# Nanobody variants against a DUF4939 domain-containing protein

The target was a DUF4939 domain-containing protein from *Sphaeramia orbicularis*.

Target sequence: MNQLSVQIAQSSLTQVQVPAQPAEPVPSVSSARVPDEPNIPPPNKYSGNPETCRNFFTQIQLIIEAQPRRFSNDSAKIAYVASLLEGPPLSYFNALLEQESPVARSYSRLCAELKRVYDHPVRGWASGG

Starting nanobody, numbered sequentially along the chain: QWQLVESGGGLVQAGGSLRLSCTASGRTFDTLSDGWYRQTAGNEREWVAFILKEGQTNYADSVKGRFTISRDNAKNTVYLQMNSLKPEDTAVYYCARLARLEDEPRRNQYWGQGTPVTVSS

Structure prediction before any mutation:
């Protein structure tokens, strides 16, 4: 049974658990009752261009690291990555979900697999003469 | 040996048409998608169109309505019909296939060598 729609739909709804903010002295003056994490615009969607693959995943990682309350678990991180895929990489992610691959359930494995497939020109070239 | 081979590129006047072909030779299992990318000098390769094994197609906004991707499974060939060409469409066009070869454990993205298209104004 493929649970694709449930996992993807959580990308915008995952609420941050407030993990390790040290005792913040400050309170009321900040207008953010939700975490004061920066509002960073997402990168453009990734459609499988090998020259931009590393930059895309680097930008994703930086956003995830800047918003730890929003991205408190792998499900939230995976949903975010998936929401920024289009075209062939999105189709591949959907195939991984349909196969119930453990790769689609681990943020680090998903990023590594997408980079394996799309980043390296040698892996993407036919090996003909 | 296995390869993807593009053909059909060349020089064409603005407003004209070309059809690119991409034929796979050798044995493949489990093809998920075929697509076309293009690259202009000094810039990053950009996605143009793809077609899934189930037949669903998608296009970049810059080519919608002008380009059509299609596939002939009997010939193991994917086509890009390019109509109403503009000078901005000048690029090297690459086909790409996400597939598993017969003796590979996982799917990989495979690329052709590219075919140049020049659209003169």
């Amino acid at each position: 049974m493929n649970q694709l729609s449930v996992q993807i739909a959580q990308s915008s709804l995952t609420q941050v658990q407030v993990p390790a903010q040290p005792a913040e002295p400050v309170p009321s003056v900040s207008s953010a009752r939700v975490p004061d994490e920066p509002n960073i615009p997402p990168p453009n969607k990734y459609s499988g261009n090998p020259e931009t693959c590393r930059n895309f995943f680097t930008q994703i990682q930086l956003i995830i690291e800047a918003q730890p309350r929003r991205f408190s678990n792998d499900s939230a991180k995976i949903a975010y990555v998936a929401s920024l895929l289009e075209g062939p990489p999105l189709s591949y992610f959907n195939a991984l979900l349909e196969q119930e691959s453990p790769v689609a359930r681990s943020y680090s494995r998903l990023c590594a697999e997408l980079k394996r497939v799309y980043d390296h020109p040698v892996r993407g070239w036919a090996s003909g003469g | 040996q296995w390869q993807l081979v593009e053909s059909g590129g060349g020089l064409v006047q603005a407003g004209g048409s070309l059809r690119l072909s991409c034929t796979a030779s050798g044995r493949t299992f489990d093809t998920l998608s075929d697509g076309w990318y293009r690259q202009t000098a000094g810039n990053e390769r950009e996605w143009v169109a793809f077609i899934l094994k189930e037949g669903q197609t998608n296009y970049a906004d810059s080519v919608k309505g002008r380009f059509t991707i299609s596939r002939d499974n009997a010939k193991n060939t994917v086509y890009l019909q390019m109509n109403s060409l503009k000078p901005e469409d000048t690029a090297v066009y690459y086909c790409a296939r996400l597939a598993r070869l017969e003796d590979e454990p996982r799917r990989n993205q495979y690329w052709g060598q590219g075919t140049p298209v020049t659209v003169s104004s």

All structures and changes in binding described here were predicted by computer, and none was measured in the laboratory.

## 1. R107W and N108R

The first variant carried two replacements in the binder's CDR3, R107W and N108R. Both original residues formed hydrogen bonds with target R116, R107 doing so through its backbone. Predicted affinity rose, and this variant became the incumbent.

W107 kept the backbone bond and packed against target Y92, while R108 lay against target V122, near the like charge of R116. Binder Y110 also reached V122, and binder R106 lost its salt bridge to target E113. The added packing may have outweighed the poorer electrostatics, although neither replacement could be credited alone.

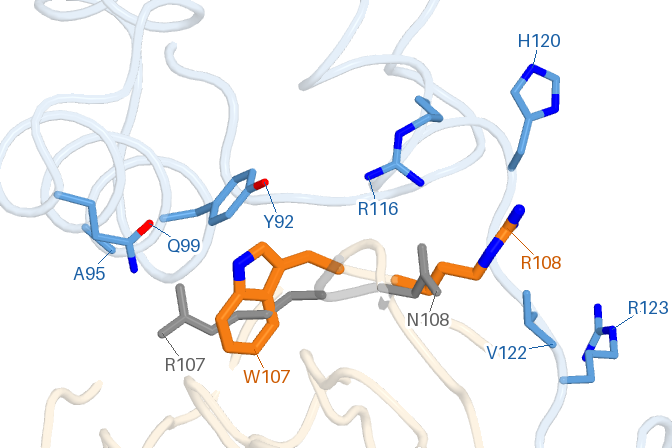
R107W and N108R, with old side chains in gray, new ones in orange and target residues, including Y92, R116 and V122, in blue. Each close-up shows one of several predicted models, with close polar atoms joined by dashes; the text counts only contacts that most of the models share.

## 2. L98W and R106E

Two further CDR3 replacements followed, L98W and R106E. L98 rested on target Y92, and R106 lay against the similarly charged target R116. The pair was predicted to weaken binding greatly and was not kept.

E106 formed a salt bridge with R116, W98 touched target Y92 and V117, and binder Q109 met target Y118. These apparently favorable contacts did not explain the loss. One possibility was that tryptophan was too bulky for the space that leucine had filled.

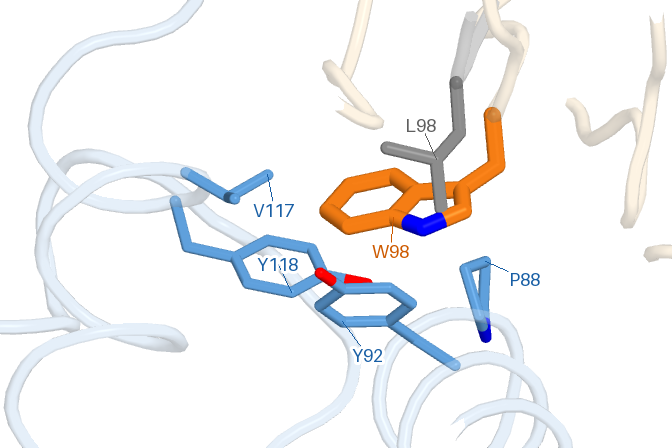
L98W with target P88, Y92, V117 and Y118.

## 3. S33Q

In CDR1, S33Q replaced a serine that made no lasting contact with the target. Predicted affinity rose sharply, making this variant the incumbent.

Q33 packed against target P88 and formed a hydrogen bond to its backbone, while binder Q109 gained a contact with target P121. The gain belonged to this single replacement. Glutamine probably spanned a gap that serine could not, laying its methylene groups against the proline and offering its amide to the main chain.

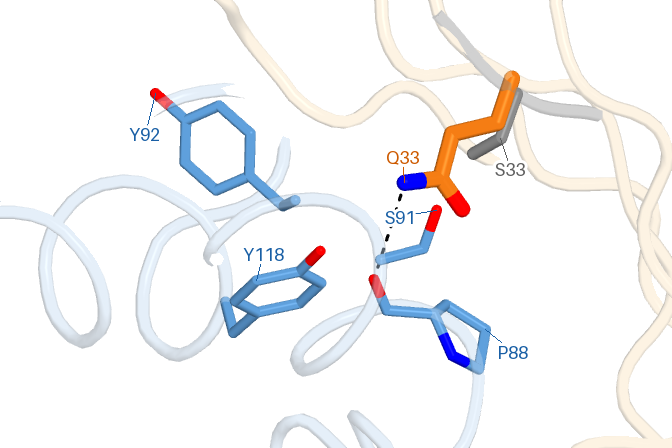
S33Q with target P88, S91, Y92 and Y118.

## 4. Q109F and Y110T

Q109F and Y110T altered the end of CDR3. Q109 touched target V117 and P121 and shared a main-chain hydrogen bond with target V122, against which binder Y110 also packed. Predicted affinity fell steeply, and the incumbent stood.

F109 packed against target V117 and Y118 but lacked the main-chain bond, and T110 had no stable partner. In the binder's framework, W2 lost target G124 and W111 lost target P121, although R45 gained a backbone hydrogen bond to target N49. The pattern suggested a looser hold on the target's C-terminal loop, to which either replacement could have contributed.

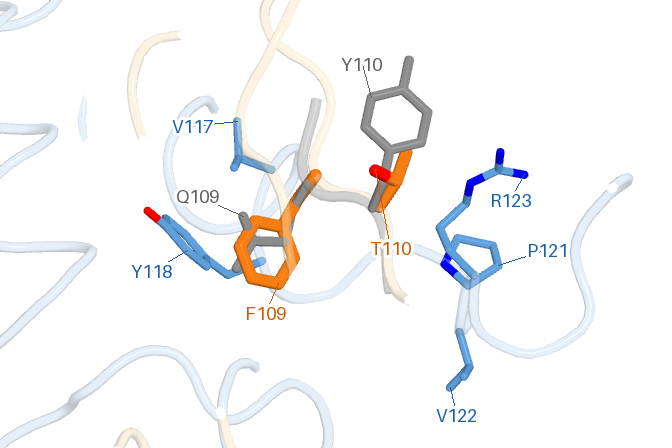
Q109F and Y110T with target V117, Y118, P121, V122 and R123.

## 5. F50L and W107P

This variant combined F50L in CDR2 with W107P in CDR3. F50 covered target G87, P88 and S91, while W107 touched target Y92 and bonded through its backbone to target R116. Together the replacements were predicted to strengthen binding, and both entered the incumbent.

L50 touched only P88, whereas P107 preserved both interactions of the tryptophan. Binder R106 regained its salt bridge to target E113, and binder L32 lost contact with target A95. Proline may have stiffened CDR3 in a suitable shape, or leucine may have fitted more easily against P88; the two effects were not separated.

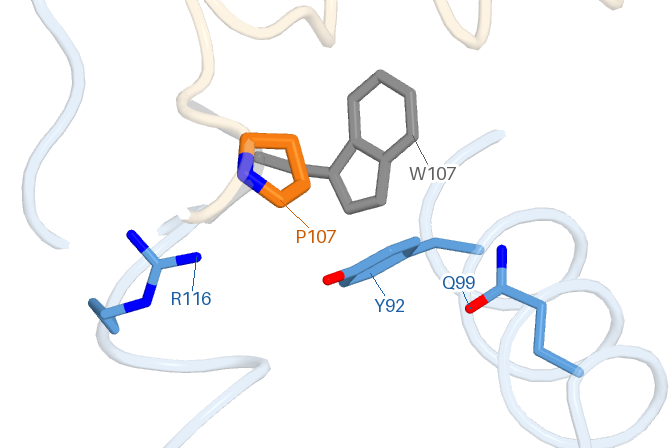
W107P with target Y92, Q99 and R116.

## 6. R27Y

R27Y exchanged a CDR1 arginine that had no persistent partner on the target. Predicted affinity was essentially unchanged, so the arginine stayed. Tyrosine found no partner either, suggesting that this position lay outside the working interface.

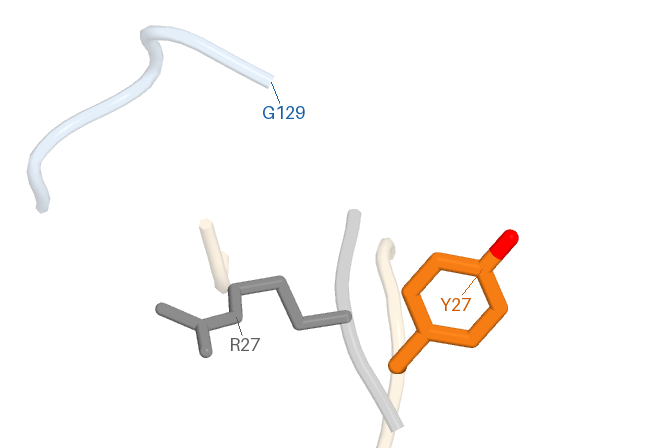
R27Y with target G129.

## 7. L50D and L98I

L50D and L98I replaced two binder leucines, the first lying against target P88 and the second against target Y92 and V117. A large fall in predicted affinity followed, and neither was retained.

D50 still touched P88 and formed a hydrogen bond with target S91, which binder L52 now also contacted. I98 kept Y92 but exchanged V117 for target Y118. Partly burying a carboxylate may have cost more than the hydrogen bond returned, and isoleucine, which branches closer to the backbone, may have fitted less well than leucine.

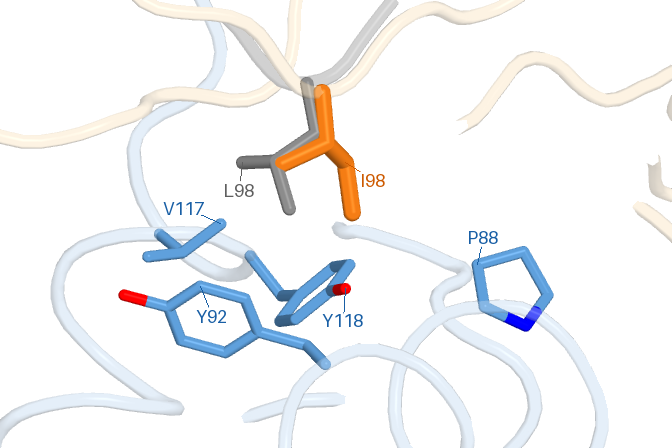
L98I with target P88, Y92, V117 and Y118.

## 8. Q33W and Q109I

Q33W and Q109I made two binder glutamines hydrophobic. Q33 packed against target P88 and bonded to its backbone; Q109 touched target V117 and Y118 and paired with the main chain of target V122. The variant was predicted to weaken binding severely and was set aside.

W33 contacted P88 and Y118, and I109 retained V117 and Y118, but both hydrogen bonds disappeared. Extra hydrophobic surface apparently could not make up for them. Because the bond to V122 joined two backbones, its loss implied a local shift of the chain.

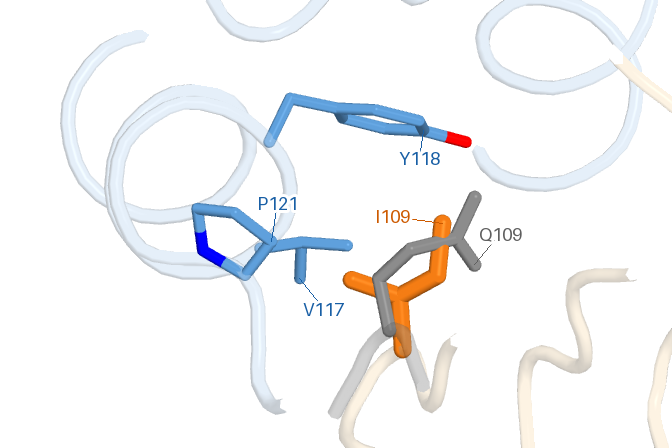
Q109I with target V117, Y118 and P121.

## 9. P107A

P107A removed the CDR3 proline that touched target Y92 and made a backbone hydrogen bond to target R116. Predicted affinity held about level, and the incumbent kept its proline.

A107 preserved the bond but not the packing, while binder L4 gained a main-chain hydrogen bond with target G124. Neither the rigidity of proline nor its contact with Y92 therefore seemed essential, although the new bond may have offset a small loss.

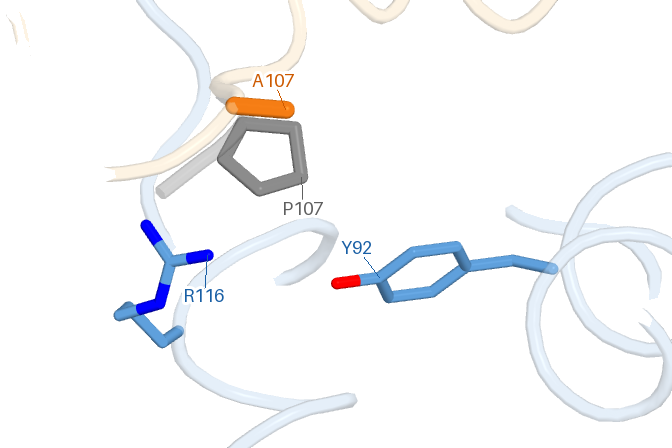
P107A with target Y92 and R116.

## 10. R27F and R108N

R27F in CDR1 was paired with R108N, which restored the starting residue in CDR3. R27 had no regular contact with the target, and R108 lay against target V122. There was no appreciable change in predicted affinity, and neither replacement was adopted.

F27 remained unengaged, while N108 traded the V122 contact for a hydrogen bond to target R116. The two interactions available at position 108 appeared to be of similar value in this background.

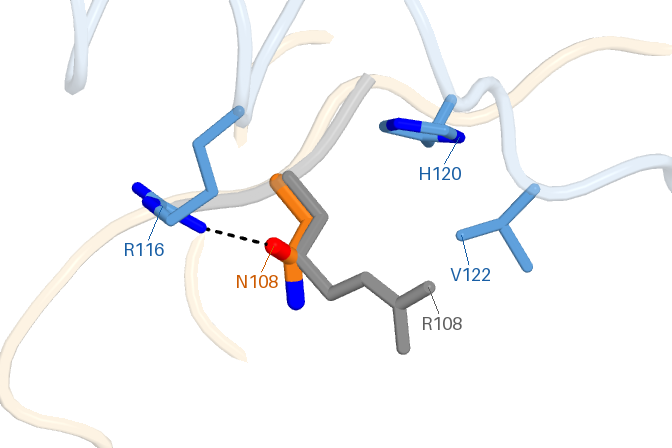
R108N with target R116, H120 and V122.

## 11. Y110V

Y110V shortened the CDR3 side chain that rested on target V122. Binding was predicted to stay much the same, leaving the incumbent in place. Valine still reached V122, which suggested that the tyrosine's ring and hydroxyl added little.

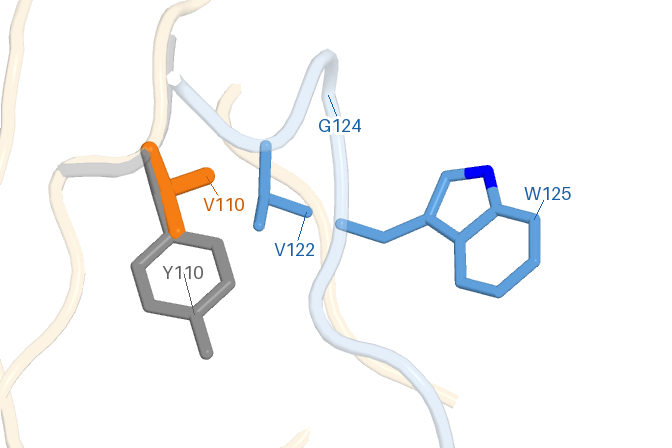
Y110V with target V122, G124 and W125.

## 12. L50P and L98N

L50P changed the CDR2 leucine on target P88, and L98N the CDR3 leucine on target Y92 and V117. Predicted affinity fell far below that of the incumbent, and the variant was dropped.

The nanobody could not be placed reliably on the target, so no new contacts could be assigned. On general grounds, proline could have distorted the strand at position 50, and asparagine would have put a polar amide against a largely hydrophobic patch.

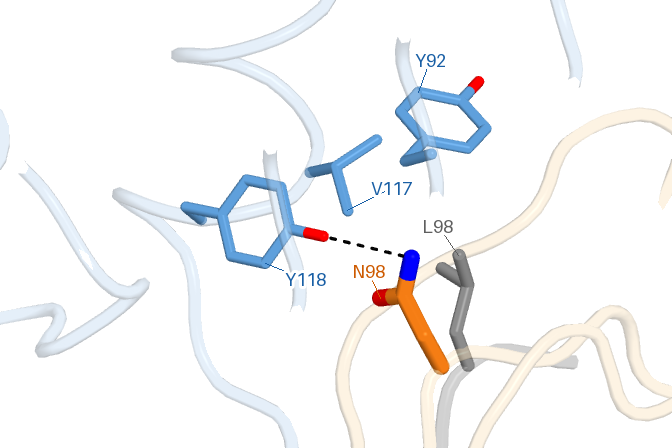
L98N with target Y92, V117 and Y118.

## 13. L50M and R106D

L50M was combined with R106D. Binder L50 touched target P88, while binder R106 formed a salt bridge with target E113 and lay against target R116. Predicted affinity scarcely moved, and the incumbent was retained.

M50 spread across target G87, P88 and S91, and binder Q33 gained a hydrogen bond to target Y118. D106 lost the salt bridge and placed a negative charge near E113. Either the bridge mattered little or the new contacts compensated for it. Tolerance of an acid here also made L98W the likelier cause of the loss in variant 2.

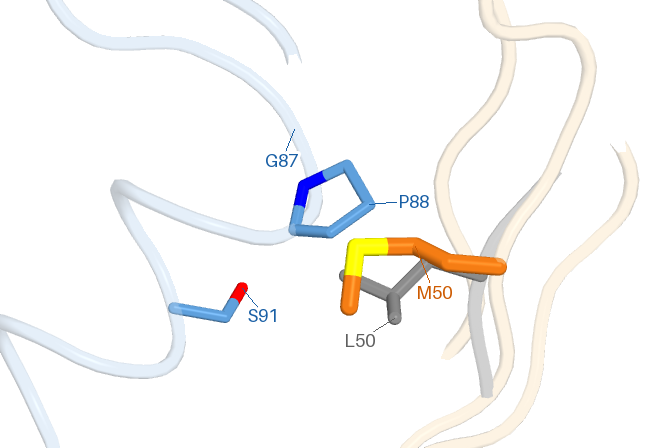
L50M with target G87, P88 and S91.

## 14. Y110M

Y110M put a flexible side chain in place of the CDR3 tyrosine on target V122. It was predicted neither to strengthen nor to weaken binding noticeably and was not carried forward.

M110 made no consistent contact, and binder W111 lost its main-chain hydrogen bond with target G124. Side-chain packing at position 110 thus seemed dispensable, pointing to Q109F as the more probable source of the loss in variant 4.

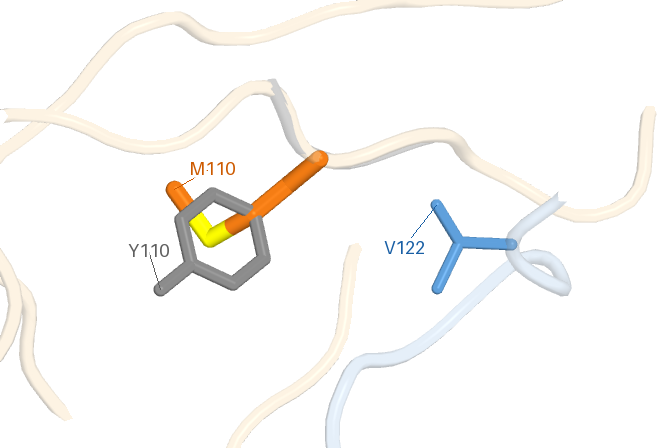
Y110M with target V122.

## 15. L32Y and L50Y

L32Y in CDR1 and L50Y in CDR2 replaced leucines that touched target Y92 and P88, respectively. Predicted affinity fell, so both leucines remained.

Binder Y32 kept the contact with target Y92, and binder Y50 covered target G87, P88 and S91, much as phenylalanine and methionine had. Contacts alone did not account for the decline. A rigid ring or a partly buried hydroxyl may have been unfavorable at either position.

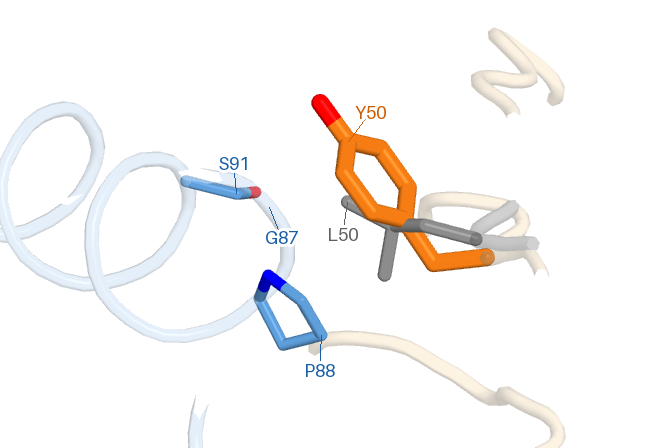
L50Y with target G87, P88 and S91.

## 16. Q33V and L98F

Q33V removed the CDR1 glutamine that packed and hydrogen-bonded at target P88, and L98F enlarged the CDR3 leucine on target Y92 and V117. The combination was predicted to weaken binding substantially and did not displace the incumbent.

V33 only grazed P88 and had no amide with which to bond. F98 kept the leucine's partners, and binder L50 gained target G87. The large loss was consistent with a need for glutamine's reach at position 33, crowding at position 98, or both.

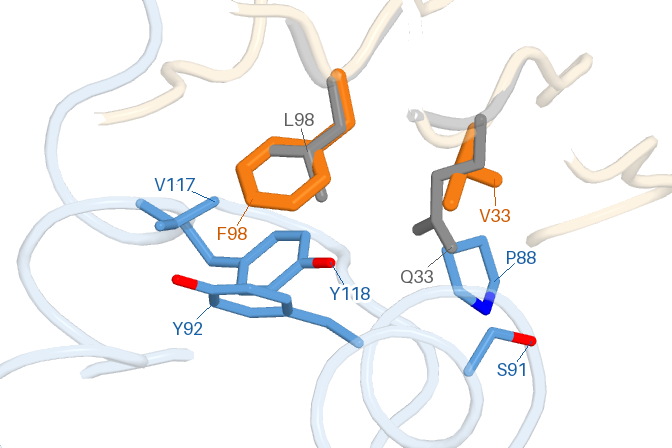
L98F and Q33V with target P88, S91, Y92, V117 and Y118.

## The final design and what the predictions favored

Variant 5 was the best design overall, with a confidently modelled interface and a predicted affinity far above that of the starting nanobody. It differed from the start by S33Q, F50L, R107P and N108R.

Final sequence: QWQLVESGGGLVQAGGSLRLSCTASGRTFDTLQDGWYRQTAGNEREWVALILKEGQTNYADSVKGRFTISRDNAKNTVYLQMNSLKPEDTAVYYCARLARLEDEPRPRQYWGQGTPVTVSS

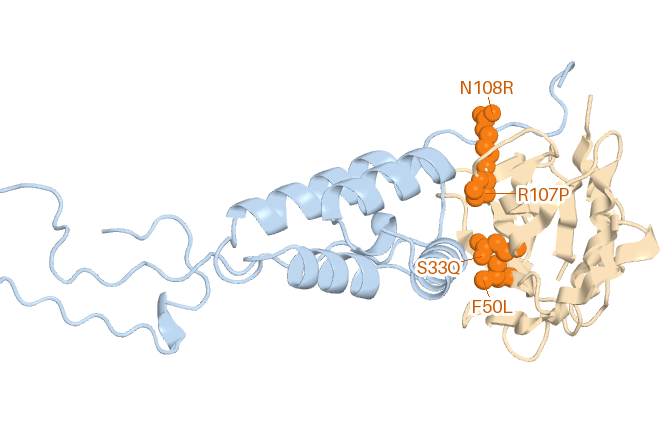
The final complex, with the target in pale blue, the binder in pale orange and side chains that differ from the start as orange spheres.

The predictions favored a binder that engaged the target at P88, at the patch formed by Y92, V117 and Y118, and along the backbone of V122 and G124. The clearest preference was for glutamine at binder position 33, which both packed against P88 and bonded to it. Beside it, position 50 suited a non-aromatic hydrophobic residue, leucine or methionine. Leucine was favored at binder position 98, against Y92 and V117, and glutamine at 109, where the binder's main chain paired with the target's, as it also did at W111. Framework residues Y37, E44 and W47 added contacts around target S47 to T52 and P88, but were never varied.

Binder positions 27, 107, 108 and 110 were more permissive, and the charge at 106 could be reversed in at least one setting. The predictions argued against aspartate, proline or tyrosine at 50, aromatic, β-branched or polar residues at 98, and hydrophobic replacements for the glutamines at 33 and 109. Each of those warnings came from paired replacements, so the individual costs remained uncertain. Overall, predicted affinity was highest when moderately sized hydrophobic side chains were combined with intact hydrogen bonds to the target's backbone.